Student: A tryptophan sits on a loop of this site, between a proline and a histidine. The target is a Rieske domain-containing protein from Sedentaria: MADSNWHKVGDVTSLSRRRCHPLYAETNKNDDLVLLFARGQFHAMEAWCSHLGGPLFKGDIEDFQGRPHIMCPWHGYMFDVEKGTNSIGLRQEVFPTKVEEGHVWVQYKCPLKLEPIGR

The starting design is a 94-residue minibinder: EIDAPLNWIFDFFDDDNDDSFTEEDVFWLERMLDRKLFKKEKNPLVGLFFKIMKEFLSRMREFPEDSREFKRILRELREFVREFKKEWLRRKNQ

The two are predicted to dock like this:
Amino acid sequence: MADSNWHKVGDVTSLSRRRCHPLYAETNKNDDLVLLFARGQFHAMEAWCSHLGGPLFKGDIEDFQGRPHIMCPWHGYMFDVEKGTNSIGLRQEVFPTKVEEGHVWVQYKCPLKLEPIGR
Amino acid sequence: EIDAPLNWIFDFFDDDNDDSFTEEDVFWLERMLDRKLFKKEKNPLVGLFFKIMKEFLSRMREFPEDSREFKRILRELREFVREFKKEWLRRKNQ
């Protein structure tokens, strides 16, 4: 049972150095997220593209129609990093983030790890 | 369809820098290859390709990323991907 729903994922300084970080879900690999950093703000969304499961954390963040978008490296579908929306109707679920006491937090149903989960 | 993921995989492994590939890459590649798209593939040649890729990744998990063994298996995997790409393109031209 998720108690607080807020999970600490890492240090702000470290996480702001790259645009994308995979966040690995301990309970189910289908629940992985990607942490995105754009225009000084963090965003969280499903890690695997809603089209066919491409790794969004290996894509590029591009400006499209005045807003940052994450582009899937497989078919090039772009998703608004705040809304998770796409121009042809695909959707990535997005999740709240916050910065508190120098750490990034994500509101999510299970714990998330920046590093590979066990062997 | 499977063509875009395949071409992306070909490009991802088209690199001879031993230090650009890490233990984390092994981890998320294994997760990627377990997803529905790759399990549902009906082409037996492509299915075998993914199975063999998984075997290479499993072998690599046994060693640290800075080890001689990890780097040797990585080179073998890259060569395997290169050879499969050649065969895949040859069949598409027939």
């Amino acid at each position: 049972m998720a108690d607080s729903n807020w999970h600490k994922v890492g240090d702000v300084t470290s996480l702001s150095r790259r645009r994308c970080h995979p966040l690995y879900a301990e309970t189910n690999k289908n629940d992985d997220l990607v942490l995105l950093f754009a225009r000084g703000q963090f965003h969280a969304m499903e890690a695997w593209c809603s089209h066919l499961g491409g790794p969004l954390f290996k894509g590029d963040i591009e400006d499209f129609q005045g807003r940052p978008h994450i582009m899937c490296p497989w078919h090039g579908y772009m998703f608004d990093v705040e809304k998770g929306t796409n121009s042809i109707g695909l959707r990535q679920e997005v999740f709240p983030t916050k910065v508190e006491e120098g750490h990034v937090w994500v509101q999510y149903k299970c714990p998330l790890k920046l590093e590979p989960i066990g062997r | 369809e499977i063509d875009a993921p395949l071409n992306w995989i070909f490009d991802f492994f088209d690199d001879d820098n031993d230090d650009s590939f890490t233990e984390e890459d092994v981890f998320w590649l294994e997760r990627m290859l377990d997803r529905k798209l790759f399990k549902k593939e009906k082409n037996p040649l492509v299915g075998l390709f993914f199975k063999i890729m998984k075997e290479f990744l499993s072998r690599m998990r046994e060693f640290p990323e800075d080890s001689r063994e990890f780097k040797r298996i990585l080179r073998e995997l890259r060569e395997f991907v290169r050879e499969f790409k050649k065969e895949w393109l040859r069949r598409k031209n027939q």

How does it meet that tryptophan?

Tutor: The target's W74 is surrounded by A4, P5 and W8 from the binder's first helix, and M32, L37 and F38 from its second. The second helix also runs past the target's Y24, K29 and P116. Every structure and outcome here is a computed prediction, with no laboratory measurement behind it.

Student: What happens with P5L and D25E?

Tutor: That design is expected to be a weaker binder. L5 still rests on the target's W74, but E25, in the second helix, drops the salt bridge that D25 makes with the target's K58. The longer acid may be poorly placed, though either mutation could be responsible. The starting design stays as the parent, the best so far, on which each new design is built.

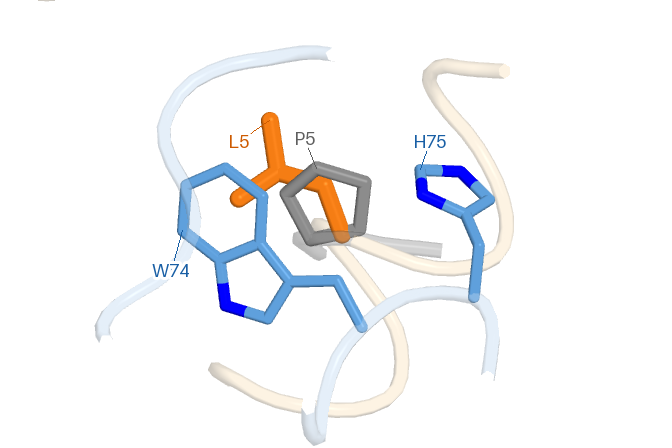
P5L beside the target's W74 and H75, with the old side chain gray, the new one orange and target residues blue. In every panel, a dashed line is a polar contact in that particular model; some don't hold up in repeat predictions, and the text doesn't count them.

Student: And P5Y with R35P?

Tutor: A large predicted loss, with no reliable placement on the target. In the parent, R35 hydrogen-bonds to the target's N30 and lies against W48. Proline cannot donate that bond and tends to disrupt helices, so it is a plausible cause, but so is the bulkier Y5.

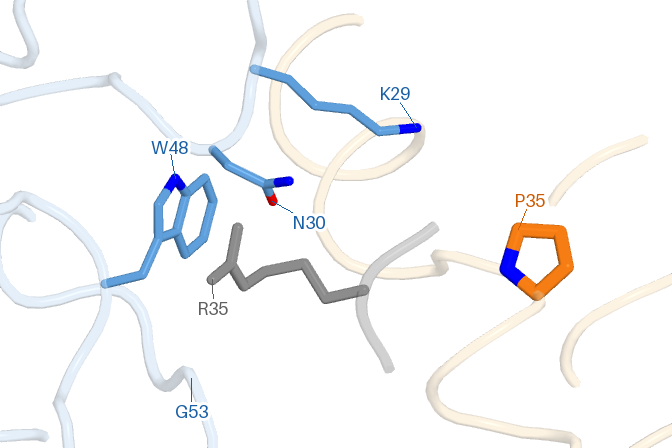
R35P laid onto the parent's pose, near the target's K29, N30, W48 and G53.

Student: What about P5E and F27S?

Tutor: This design is expected to be a much weaker binder. The ring of F27, in the second helix, covers the target's Y24, P116 and I117, while serine reaches only P116. E5 touches L52, W74 and H75, but brings a charge to a largely nonpolar surface. Both changes could cost hydrophobic packing.

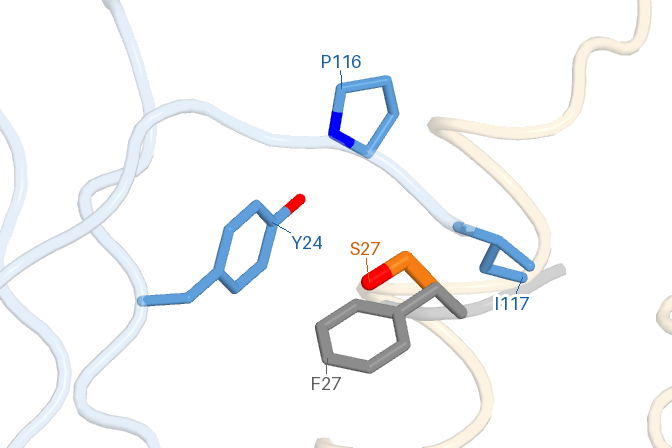
F27S with the target's Y24, P116 and I117.

Student: Suppose E24D is paired with F27D?

Tutor: The result is a predicted loss. E24 hydrogen-bonds to the target's Y24 and sits against P116, whereas the shorter D24 only grazes them. D27 keeps P116 but gives up Y24 and I117. The second helix seems to cover this patch less well, though the mutations' shares are unknown.

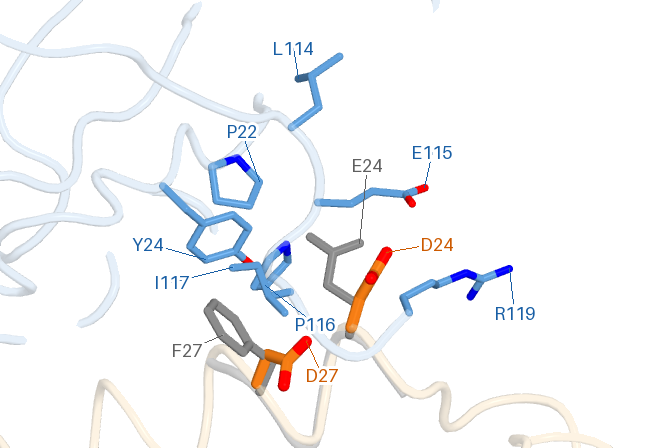
E24D and F27D among target residues including Y24, P116 and I117.

Student: How does R31Y fare alone?

Tutor: It brings a large predicted loss. From the second helix, R31 forms a salt bridge with the target's D32 and a hydrogen bond to the backbone of A25. Tyrosine gives up both, reaching N30 and W48 instead, and the binder's D34 loses its salt bridge to K29. I infer that this spot favors a long, positively charged hydrogen-bond donor.

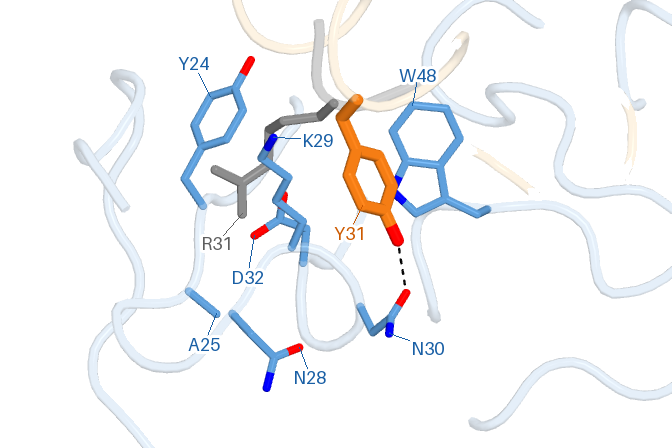
R31Y with target residues including A25, K29, N30, D32 and W48.

Student: And E23D?

Tutor: The prediction is essentially unchanged. Either acid at this second-helix position forms a salt bridge with R119, the target's last residue. A flexible arginine at a chain end can probably adjust to the shorter reach. The mutation is not kept.

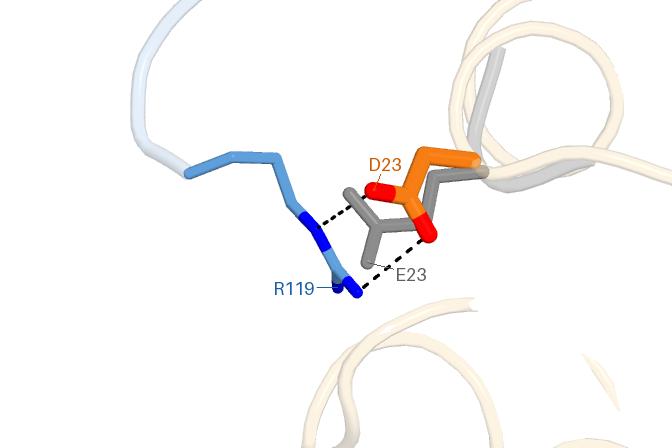
E23D next to the target's R119.

Student: What if A4G comes with E23Y?

Tutor: Again, predicted binding is about level. Glycine only brushes the target's W74 and H75, where alanine sits against them. Y23 trades the salt bridge for packing on P116 and R119, and the binder's R61 loses a backbone hydrogen bond to R119. So the salt bridge looks replaceable, at least in this pairing. The parent stands.

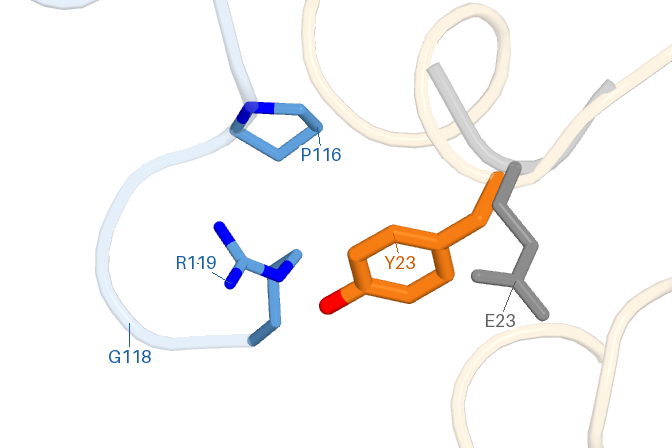
E23Y near the target's P116, G118 and R119.

Student: What comes of P5E with F27T?

Tutor: Expect a much weaker binder. Threonine holds the target's Y24 and P116 but misses I117, and the binder's E24 leaves Y24 and P116 for a salt bridge with R18. A small side chain may be a poor substitute for the ring, but E5 is against W74 again, so position 27 cannot take all the blame.

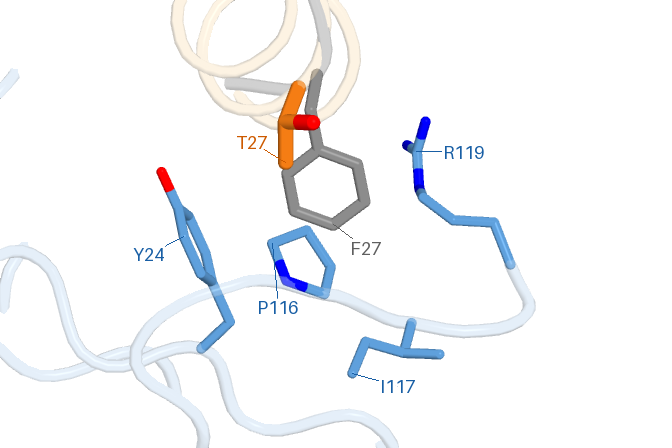
F27T with the target's Y24, P116, I117 and R119.

Student: And M32D together with R35Q?

Tutor: The predicted loss is large, and the binder has no dependable pose. In the parent, M32 nestles among the target's W48, P55 and W74, where burying an aspartate would probably be costly. Glutamine also removes the charge and some of the reach of R35, which meets N30 and W48. Either could matter.

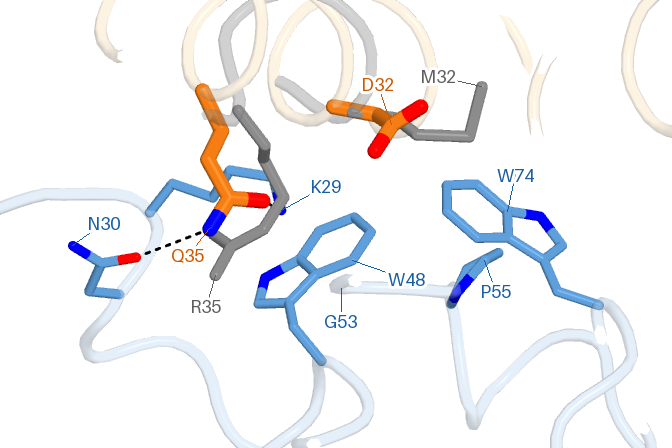
M32D and R35Q among target residues including N30, W48, P55 and W74.

Student: What does L37V do?

Tutor: It is expected to make a stronger binder. Valine touches the target's L52 and W74 just as leucine does, and the binder's R31 now also packs against the target's D32. The smaller side chain may let the second helix settle better, but such similar contacts do not really explain it. This design becomes the parent.

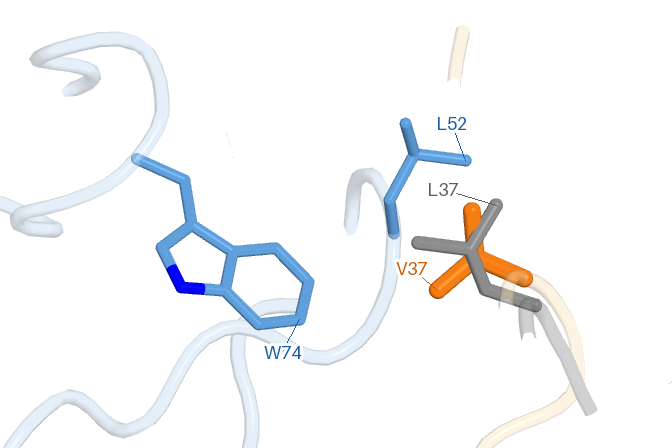
L37V beside the target's L52 and W74.

Student: On that parent, how about P5S and E62Y?

Tutor: Together they give a large predicted loss. S5 still meets the target's W74, but the binder's A4 and V37 both lose touch with it. Position 62, in the third helix, has no lasting target contact as either residue. Proline may help position the first helix, although an indirect effect of Y62 is possible.

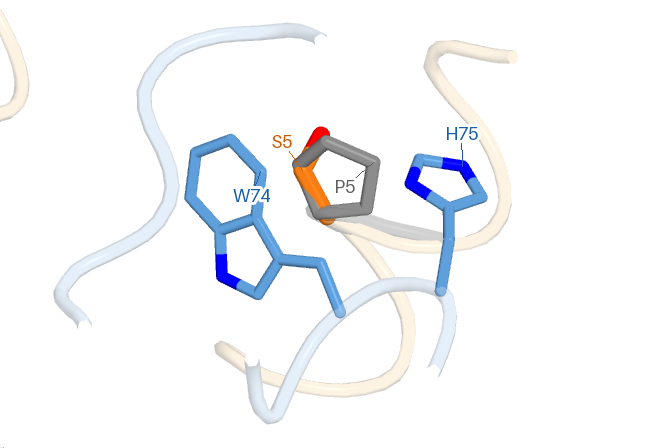
P5S near the target's W74 and H75.

Student: And W8F with E24D?

Tutor: Neither a gain nor a loss is predicted. F8 keeps the tryptophan's contacts with the target's P55, K58, P73 and W74, so a smaller aromatic ring seems sufficient. D24 stays on P116 but lets go of Y24. Its being tolerated here hints that F27D drove the earlier predicted loss, though the backgrounds differ. Neither mutation is carried forward.

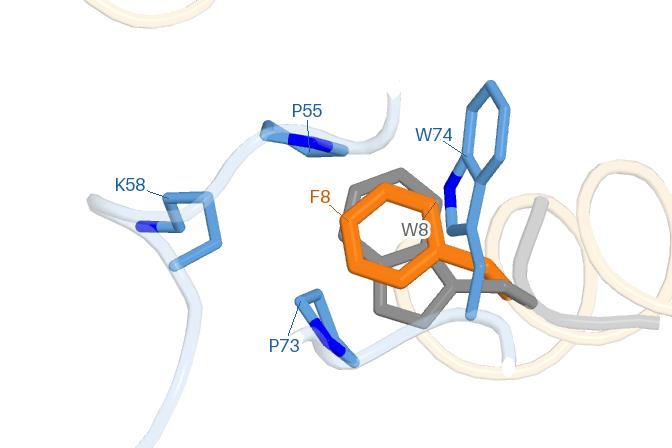
W8F with the target's P55, K58, P73 and W74.

Student: What about F27V and M32G?

Tutor: A much weaker binder is expected. Valine still reaches the target's Y24 and P116, but glycine abandons P55 and W74 and scarcely meets W48. The binder's E24 also loses Y24. Removing methionine probably leaves a hollow, and glycine can loosen a helix, though V27 may contribute too.

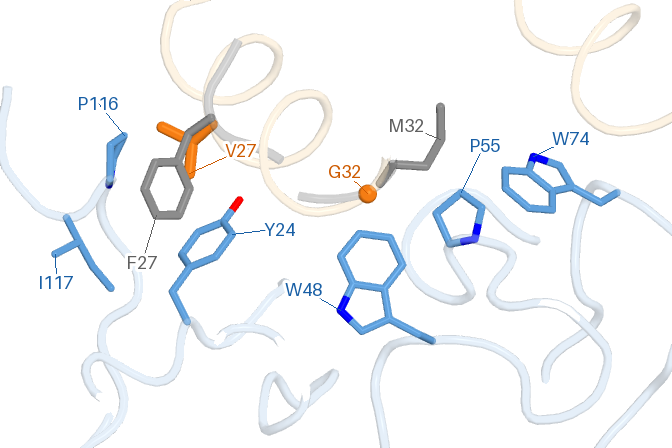
F27V and M32G with the target's Y24, W48, P55, W74, P116 and I117.

Student: And L48S in the binder?

Tutor: It makes no real difference to the prediction. This third-helix position has no persistent contact with the target as leucine or serine, which probably explains the indifference. The parent keeps its leucine.

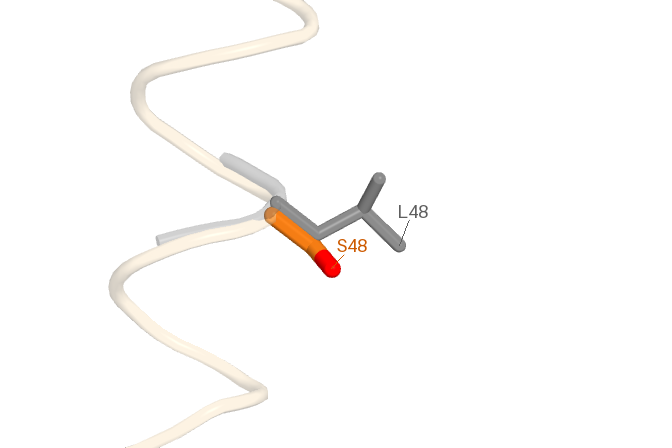
L48S, with no target residue close enough to be drawn.

Student: How does F63Y turn out?

Tutor: Predicted binding stays about the same. F63, in a binder loop, only skims the target's R119, and tyrosine makes no stable contact. The added hydroxyl apparently finds no partner on the target, and it is not retained.

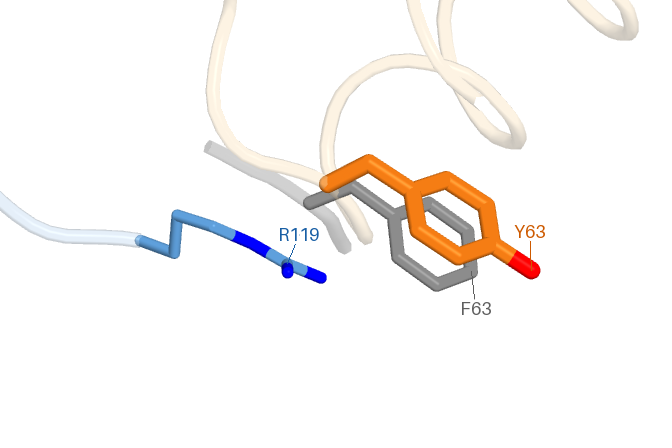
F63Y near the target's R119.

Student: What happens with F38E and E62K?

Tutor: This pair is a predicted gain. Position 38 gives up packing on the target's W74 for a salt bridge with K29, which the binder's D34 also pairs with. K62 only just reaches R119. Elsewhere, the binder's E1 gains a backbone hydrogen bond to H75 and P5 packs against H75, while V37 leaves L52. The new charge pair is a plausible reason, but neither mutation is seen alone. Both enter the parent.

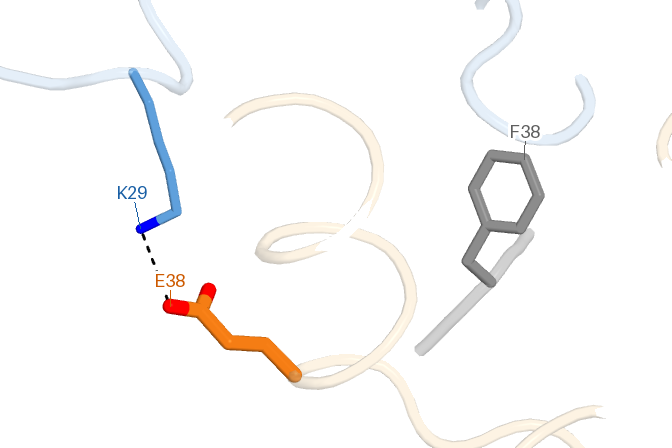
F38E beside the target's K29, with the old binder laid onto the new pose.

Student: And E24I?

Tutor: The design is expected to be a weaker binder. Isoleucine removes a negative charge near the target's E115 and stays on P116, but it loses Y24, and the binder's R61 and F63 lose backbone hydrogen bonds to R119. Since D24 also gives up Y24 and is tolerated alongside W8F, that contact is unlikely to be the whole reason. The position may simply prefer an acidic or polar side chain.

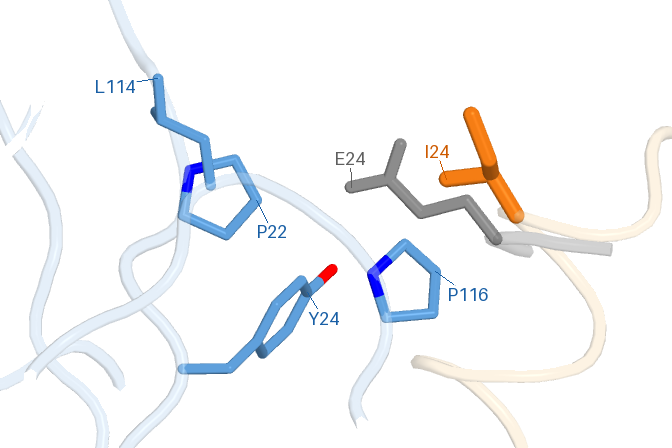
E24I with the target's P22, Y24, L114 and P116.

Student: Which design comes out best overall?

Tutor: The one carrying L37V, F38E and E62K. It has a confidently predicted interface and is expected to be a stronger binder than the start: EIDAPLNWIFDFFDDDNDDSFTEEDVFWLERMLDRKVEKKEKNPLVGLFFKIMKEFLSRMRKFPEDSREFKRILRELREFVREFKKEWLRRKNQ

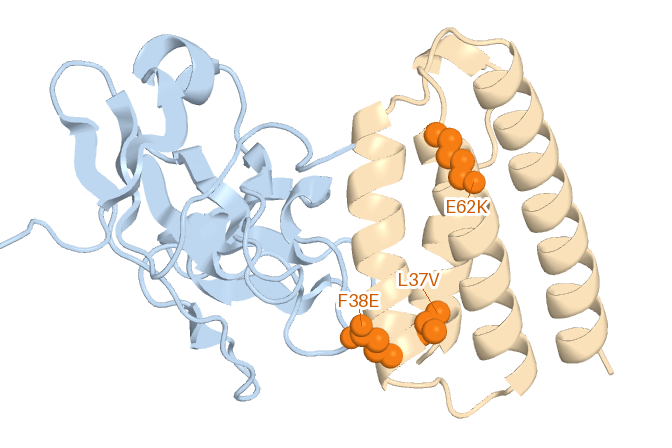
The final complex, with the target pale blue, the binder pale orange and the side chains that differ from the start as orange spheres.

Student: So what does this target want from a binder?

Tutor: The predictions favor nonpolar cover for its W74, P55 and W48, supplied by the binder's P5, an aromatic ring at 8, and M32. They favor F27 over the target's Y24, P116 and I117, with W28 alongside, although W28 is never varied. At 37, valine is preferred to leucine.

Around that packing, they favor matched polar groups: R31 toward the target's D32 and A25, R35 toward N30, D25 toward K58, an acid at 24, and acids at 34 and 38 toward K29, with E38 supported only in company with K62. Binder positions 23, 48 and 63 tolerate the changes tried.

They argue against tyrosine at 31 and isoleucine at 24, each a predicted loss alone. Replacing P5, shrinking F27 or M32, and changing D25 or R35 also look best avoided, though that evidence comes entirely from paired mutations.